Q: The target is an HpaII family restriction endonuclease from Sphingobacteriaceae, and its most distinctive feature here is a glutamate on a strand, a negative charge in a largely greasy site. An 86-residue minibinder covers it.
Target sequence: MYIFVTMLQGLKALYIVIRNGEAICFETNLRAFVRKFEEIEGESRNFDFFYRKFKRERLFKLTLSGKEYTFQKLL
Starting binder sequence: SEFERVRRFVLRMLRLVEMHPDSELVYEGARRIARDAARDGMSLRLIRSIRTPVYNYVGKDPELQARFARRLDEILAEIAAEQAAQ
Which residues meet?

A: The glutamate is the target's E22, and the binder's R45, on helix 3, forms a salt bridge with it. Also on helix 3, L46 packs on the target's I18, G21 and E22, I50 on its I16, and P53 on its F26. Helix 1 runs F3, V6, R7 and V10 along the target's L74, with L11 on its L75 and R15 and E18 on its L8. All of this is modelled: no laboratory measurement enters, and both the structures and the binding effects are computed predictions.

Q: Take F3H, R7K and V10A together, all on helix 1. F3 packs on the target's R58, L59, Q72, K73 and L74. R7 packs on the target's L74, hydrogen-bonds to its backbone and sits near the like-charged R58. V10 packs on the target's F26 and L74. In a hypothetical where the template acquires all three, which direction would binding move?

A: Downward, most likely, and by a large margin in the predictions, so the starting design remains the template. H3 keeps only a hydrogen bond to the target's Q72, K7 still packs on L74 but loses the backbone bond, and A10 just grazes the target's L14 and L74. The likely reason is lost packing and hydrogen bonding, though the three substitutions can't be separated.

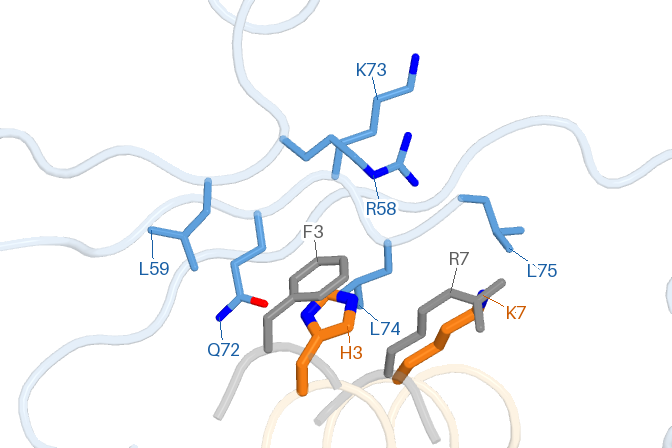
Close-up of F3H and R7K, with the old side chains gray, the new ones orange and the target's residues, including R58, L59, Q72, K73 and L74, blue. Dashes in these pictures mark polar contacts in a single prediction; only those that persist from model to model count as bonds in the text.

Q: Now F3H returns with E18A and P53L. E18, on helix 1, packs on the target's L8, and P53, on helix 3, packs on its F26. Will this trio let the binder engage the target more strongly?

A: Yes, more strongly, the predictions say, and this design becomes the template. H3 now packs on the target's R58, L59 and Q72 and hydrogen-bonds to the backbone of K73. A18 moves to the target's F4, and L53 covers A23, I24, C25 and F26. The whole pose shifts too, bringing E2 onto the target's L59 and V6 onto its I18 and Q72. Leucine's greasy side chain plausibly suits that strand, but no single substitution can claim the gain.

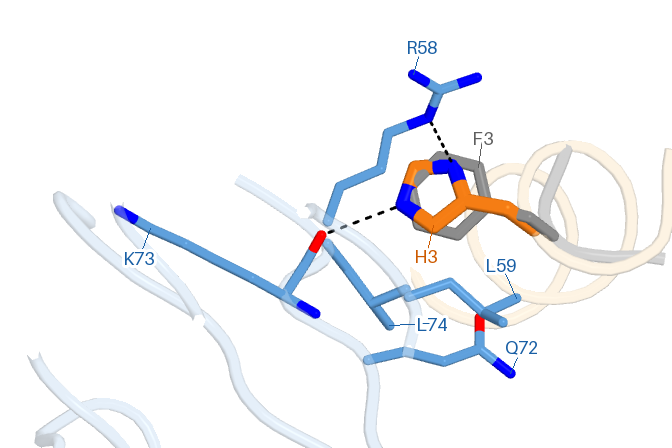
Close-up of F3H beside the target's R58, L59, Q72, K73 and L74.

Q: Next, V10A and A38V. In the template V10 packs on the target's L74, while A38, on helix 2, touches nothing on the target. Does this pair reduce binding to the target?

A: No, binding holds, as far as the predictions can tell, and the template is kept. A10 only brushes the target's L74, and V38 still makes no contact. V10 probably has little to lose here, since its one contact is small.

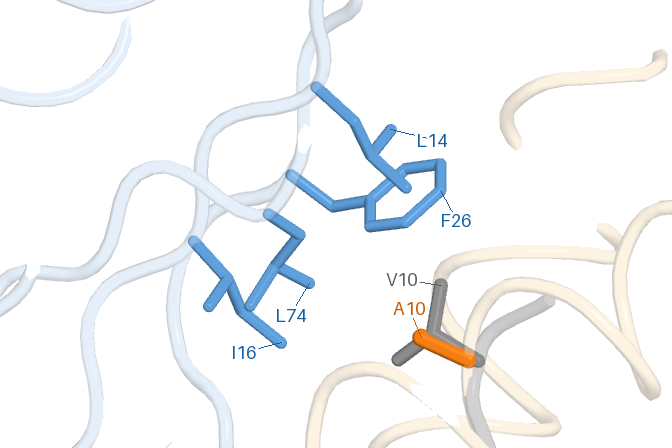
Close-up of V10A near the target's L14, I16, F26 and L74.

Q: Consider L25W, R45Y and V54A. L25, on helix 2, is away from the target. R45 pairs with the target's E22, packs on it and hydrogen-bonds to the backbone of N20. V54, on helix 3, packs on the target's F26. Would the set be considered an affinity-maturing change?

A: No, it is predicted to erode affinity, and badly, so the template stands. Y45 packs on the target's G21 and E22 and hydrogen-bonds to E22, but the salt bridge and the N20 bond are gone. A54 scarcely reaches F26, and W25 makes no contact. A neutral tyrosine likely answers the glutamate's charge less well than arginine, although V54A may contribute.

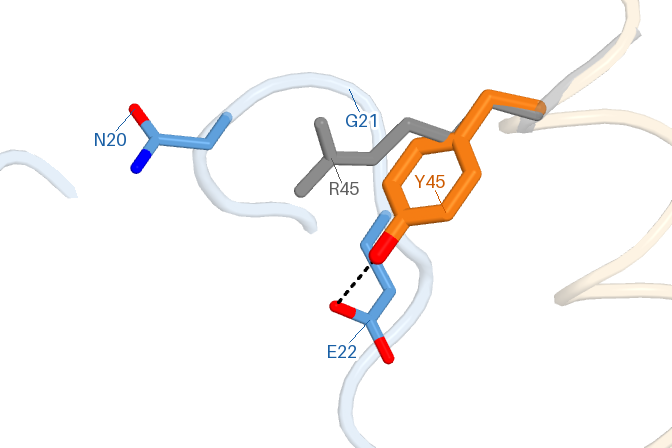
Close-up of R45Y beside the target's N20, G21 and E22.

Q: Briefly: H20N, L46Q and I50R, and binding? H20 lies in a loop without target contacts. L46 packs on the target's I18, G21 and E22, and its backbone hydrogen-bonds to the backbone of G21. I50 packs on the target's I16.

A: Impairs it, severely, in the predictions; the template is unchanged. The model can't settle on a placement for this design, so its new contacts can't be read. Putting a polar and a charged side chain where two greasy ones packed is the probable trouble.

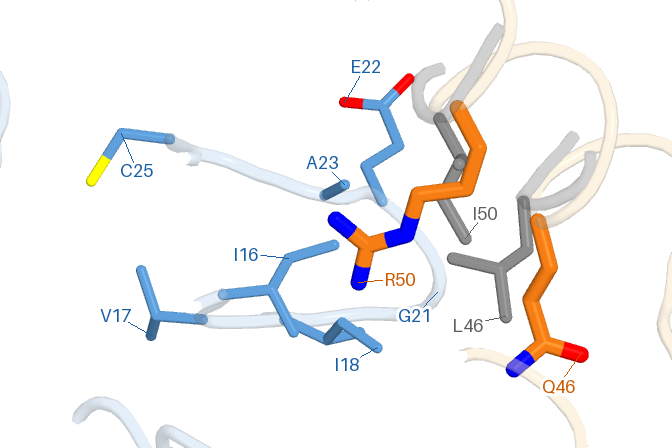
Close-up of L46Q and I50R, laid onto the earlier design's pose, near the target's I16, I18, G21, E22 and A23.

Q: What about A18Y, R45H and L46S? A18 packs on the target's F4, R45 holds E22 and the backbone of N20, and L46 covers I18, G21 and E22. In a hypothetical where the template acquires them, which direction would binding move?

A: Downward, most likely, with a large predicted loss, and the template carries on. Again no trustworthy placement emerges, so there are no new contacts to compare. Serine is small and polar, a poor stand-in for leucine's packing, but the other two substitutions may matter as much.

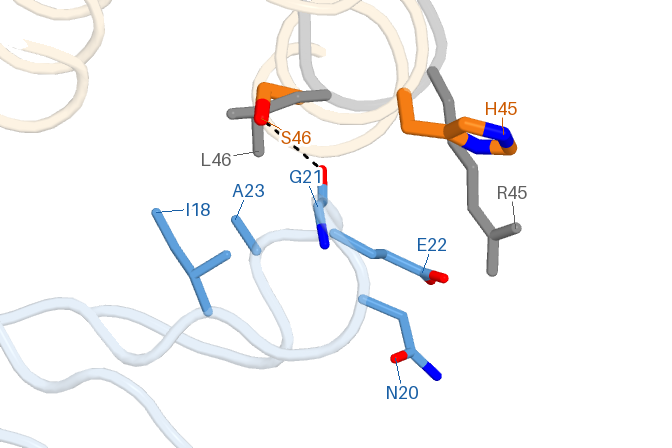
Close-up of R45H and L46S beside the target's I18, N20, G21, E22 and A23.

Q: Then E2N and H3W, at the start of helix 1. E2 packs on the target's L59. H3 packs on R58, L59 and Q72 and hydrogen-bonds to the backbone of K73. Will the pair let the binder engage the target more strongly?

A: No, about as strongly, by prediction, so the template is retained. W3 keeps all of H3's contacts and adds the target's L74, while N2 leaves L59 and only skims Q72. A18 also reaches the target's L8. The larger aromatic's extra packing may be offset by what E2 gives up.

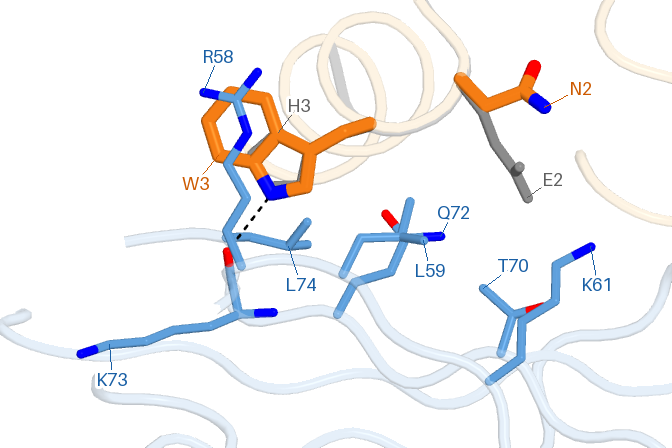
Close-up of E2N and H3W beside the target's R58, L59, Q72, K73 and L74.

Q: Now R7I and R45Y. R7, on helix 1, packs on the target's L74 and hydrogen-bonds to its backbone; R45, on helix 3, has its salt bridge to E22 and its bond to the backbone of N20. Does this pair reduce binding to the target?

A: Yes, it is predicted to reduce it greatly, and the template stays. The model finds no dependable pose, so the new contacts are unknown. Both substitutions remove a positive charge, and isoleucine can't make R7's side-chain hydrogen bond, which probably hurts.

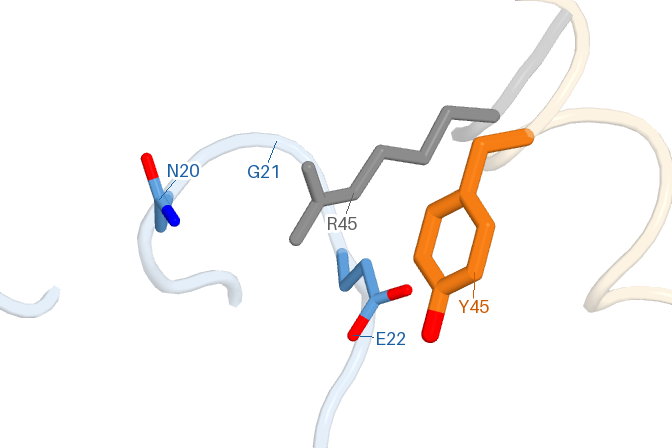
Close-up of R45Y, laid onto the earlier design's pose, near the target's N20, G21 and E22.

Q: Next, L53E and K60E. L53, on helix 3, packs on the target's A23, I24, C25 and F26, and K60, in a loop, touches nothing. Would they be considered an affinity-maturing change?

A: No, they are expected to erode affinity by a wide margin, leaving the template in place. The predicted pose is too uncertain to read contacts from. A charged glutamate is likely ill suited to such a greasy stretch, though K60E also reverses a charge elsewhere.

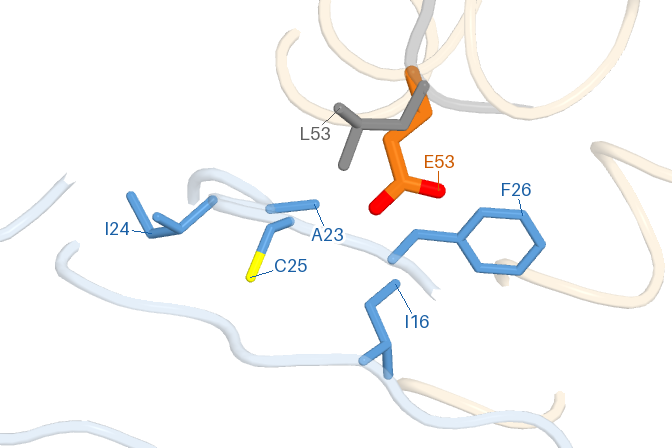
Close-up of L53E, laid onto the earlier design's pose, near the target's I16, A23, I24, C25 and F26.

Q: Briefly: H3D, V10Y and Y57W, and binding? H3 packs on the target's R58, L59 and Q72 and bonds to the backbone of K73, V10 packs on L74, and Y57, in a loop, packs on F26 and T28 with a hydrogen bond to T28.

A: Impairs it, heavily, on the computed ranking, and the template is kept. D3 keeps only the target's L59. Y10 spreads over I16, A23, F26 and L74, but W57 retains only packing on T28. Elsewhere R45 gains packing on N20, while E2 leaves L59 and V6 leaves I18 and L74. So the wide new contact from Y10 doesn't rescue the design, perhaps because small, charged D3 packs poorly.

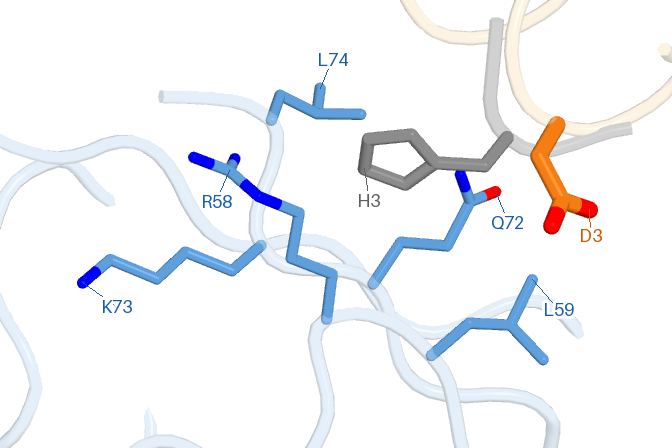
Close-up of H3D beside the target's R58, L59, Q72, K73 and L74.

Q: Try V6I, R7A and M19D, all on helix 1. V6 packs on the target's I18, Q72 and L74, R7 packs on L74 and bonds to its backbone, and M19 is free of the target. In a hypothetical where the template acquires them, which direction would binding move?

A: Downward, most likely, a plain predicted loss, so the template holds. I6 and A7 both touch only the target's L74, and D19 touches nothing. E2 drops L59, while P21 reaches the target's M1 and Y57 gains packing on F4 and a hydrogen bond to E27. Alanine can't replace R7's side-chain hydrogen bond, a likely part of the cost.

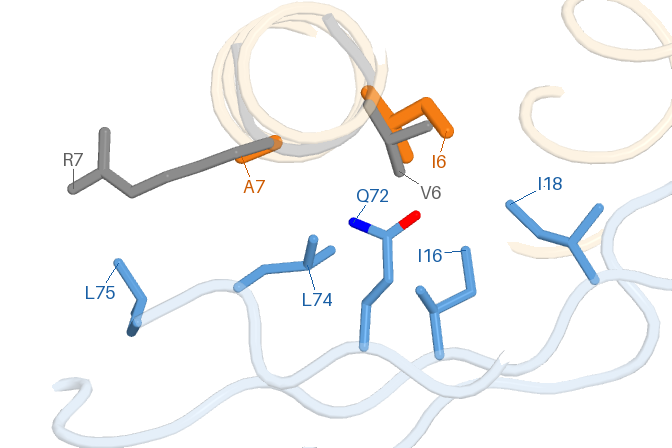
Close-up of V6I and R7A beside the target's I16, I18, Q72, L74 and L75.

Q: Then R7N, R45I and K60I. R7 and R45 have the contacts already described, at the target's L74 and at its N20 and E22, and K60 has none. Will the trio let the binder engage the target more strongly?

A: No, less strongly, in the predictions, and the template remains. N7 packs on the target's L74 and hydrogen-bonds to the backbone of L75 instead. I45 packs on E22 but has neither the salt bridge nor the N20 bond. I60 stays clear of the target, and V6 loses I18. Isoleucine leaves the glutamate's charge unanswered, the likeliest weakness.

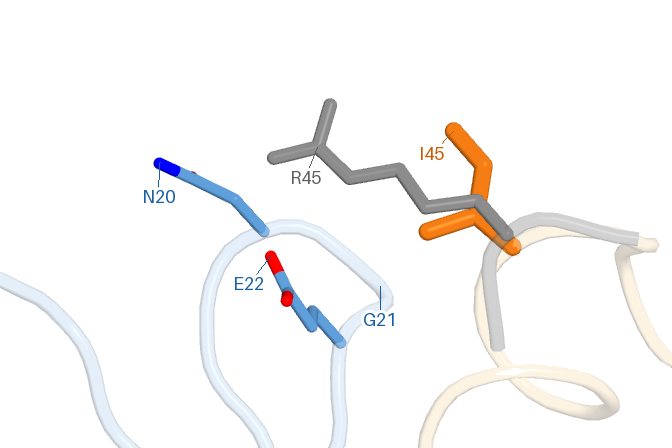
Close-up of R45I beside the target's N20, G21 and E22.

Q: Next, E2Q, L14Q and L46M. E2 packs on the target's L59, the binder's L14, on helix 1, packs on the target's own L14 and F26, and L46 covers I18, G21 and E22. Does this set reduce binding to the target?

A: Yes, a large predicted reduction, and the template is untouched. The placement is unreliable, so no new contacts can be described. Glutamine's polarity probably suits the greasy L14 and F26 poorly; the mild swap of leucine for methionine can't be judged separately.

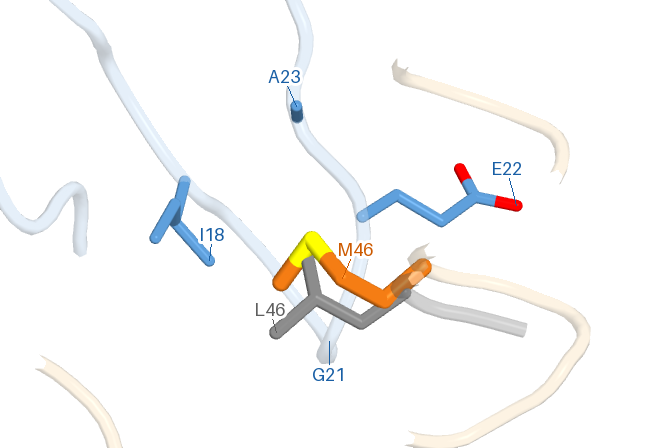
Close-up of L46M beside the target's I18, G21, E22 and A23.

Q: Now H3F, L53N and Y57F. H3 has its packing and its bond to the backbone of K73, L53 covers the target's A23 to F26, and Y57 packs on F26 and T28 and hydrogen-bonds to T28. Would these be considered an affinity-maturing change?

A: No, they are predicted to erode affinity, and the template is kept. F3 gains the target's L74 but loses the K73 bond. N53 bonds to the backbone of A23 and keeps C25 and F26, losing I24. F57 packs as before without its hydrogen bond, and E2 leaves L59. Lost polar contacts and less greasy cover at 53 plausibly add up.

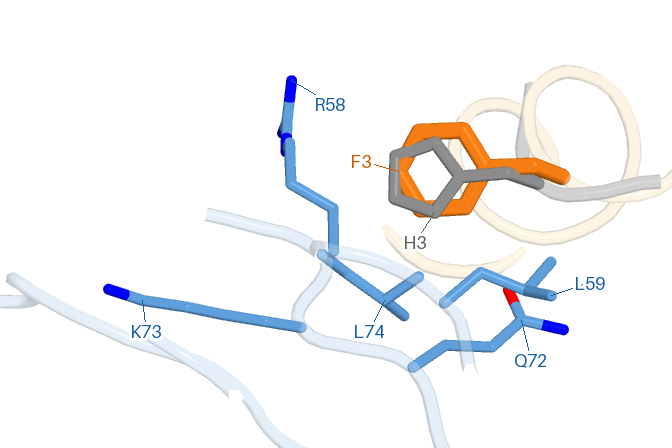
Close-up of H3F beside the target's R58, L59, Q72, K73 and L74.

Q: Briefly: L14H, A18L and Y57F, and binding? The binder's L14 packs on the target's L14 and F26, A18 on its F4, and Y57 on F26 and T28, with the T28 hydrogen bond.

A: Impairs it, according to the predictions, so the template continues. H14 touches only the target's L11, L18 trades F4 for M7, and F57 again packs without the hydrogen bond. Histidine is more polar than leucine and probably fits this greasy spot less well.

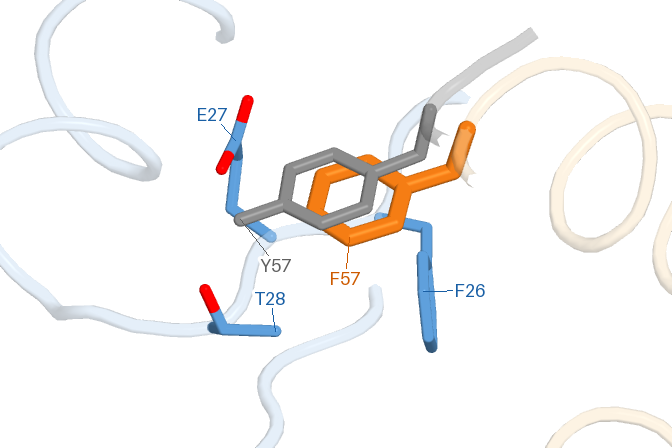
Close-up of Y57F beside the target's F26, E27 and T28.

Q: Consider R51F, on helix 3, and V58K, in the loop after it. Neither old residue touches the target. In a hypothetical where the template acquires both, which direction would binding move?

A: Upward, most likely, a plain predicted gain, and this design becomes the template. F51 and K58 don't touch the target either. Y57 gains a hydrogen bond to the target's E27, while V6 loses I18. These contacts don't clearly explain the result.

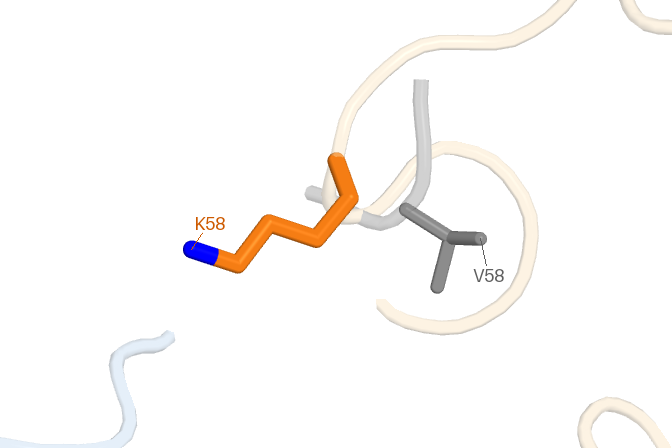
Close-up of V58K, with the old binder laid onto the new pose and no target residue close enough to be drawn.

Q: Which design finishes best?

A: That last one, carrying F3H, E18A, P53L, R51F and V58K. It is predicted to bind far more strongly than the start.
Final binder sequence: SEHERVRRFVLRMLRLVAMHPDSELVYEGARRIARDAARDGMSLRLIRSIFTLVYNYKGKDPELQARFARRLDEILAEIAAEQAAQ

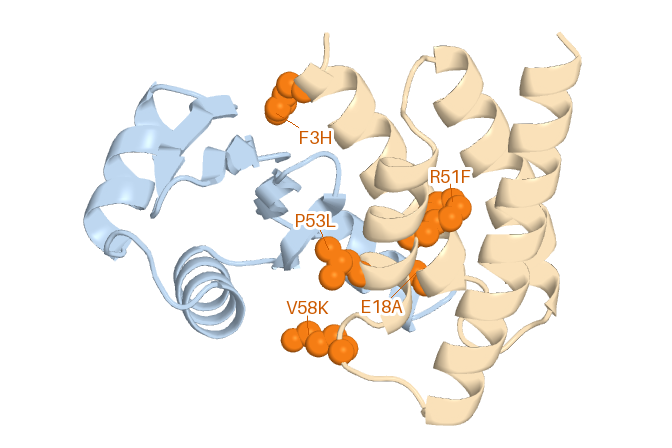
The whole final complex, target pale blue and binder pale orange, with the side chains that differ from the start as orange spheres.

Q: So what does this target want from a binder?

A: The predictions favor arginine at 45, to answer E22's charge; tyrosine, histidine and isoleucine there all appear in losing designs. They favor greasy side chains on helix 3: leucine at 46, isoleucine at 50 and leucine at 53, facing the strands from I16 to F26. Polar or charged replacements are best avoided, and even methionine at 46 sits in a losing set.

On helix 1, arginine at 7 looks worth keeping for its bond to the backbone of L74, since lysine, isoleucine, alanine and asparagine all come with losses. Leucine at 14 suits the target's L14 and F26 better than glutamine or histidine seems to. Position 3 accepts histidine or tryptophan, with phenylalanine uncertain and aspartate unpromising. Position 10 tolerates alanine in one pairing, so it seems less critical. In the loop, tyrosine at 57 offers both packing and hydrogen bonds, which phenylalanine can't fully match.

Most of these substitutions were made in groups, so each preference is a lean, not a proof. The gain from 51 and 58 is a reminder that residues away from the interface can matter in the predictions too.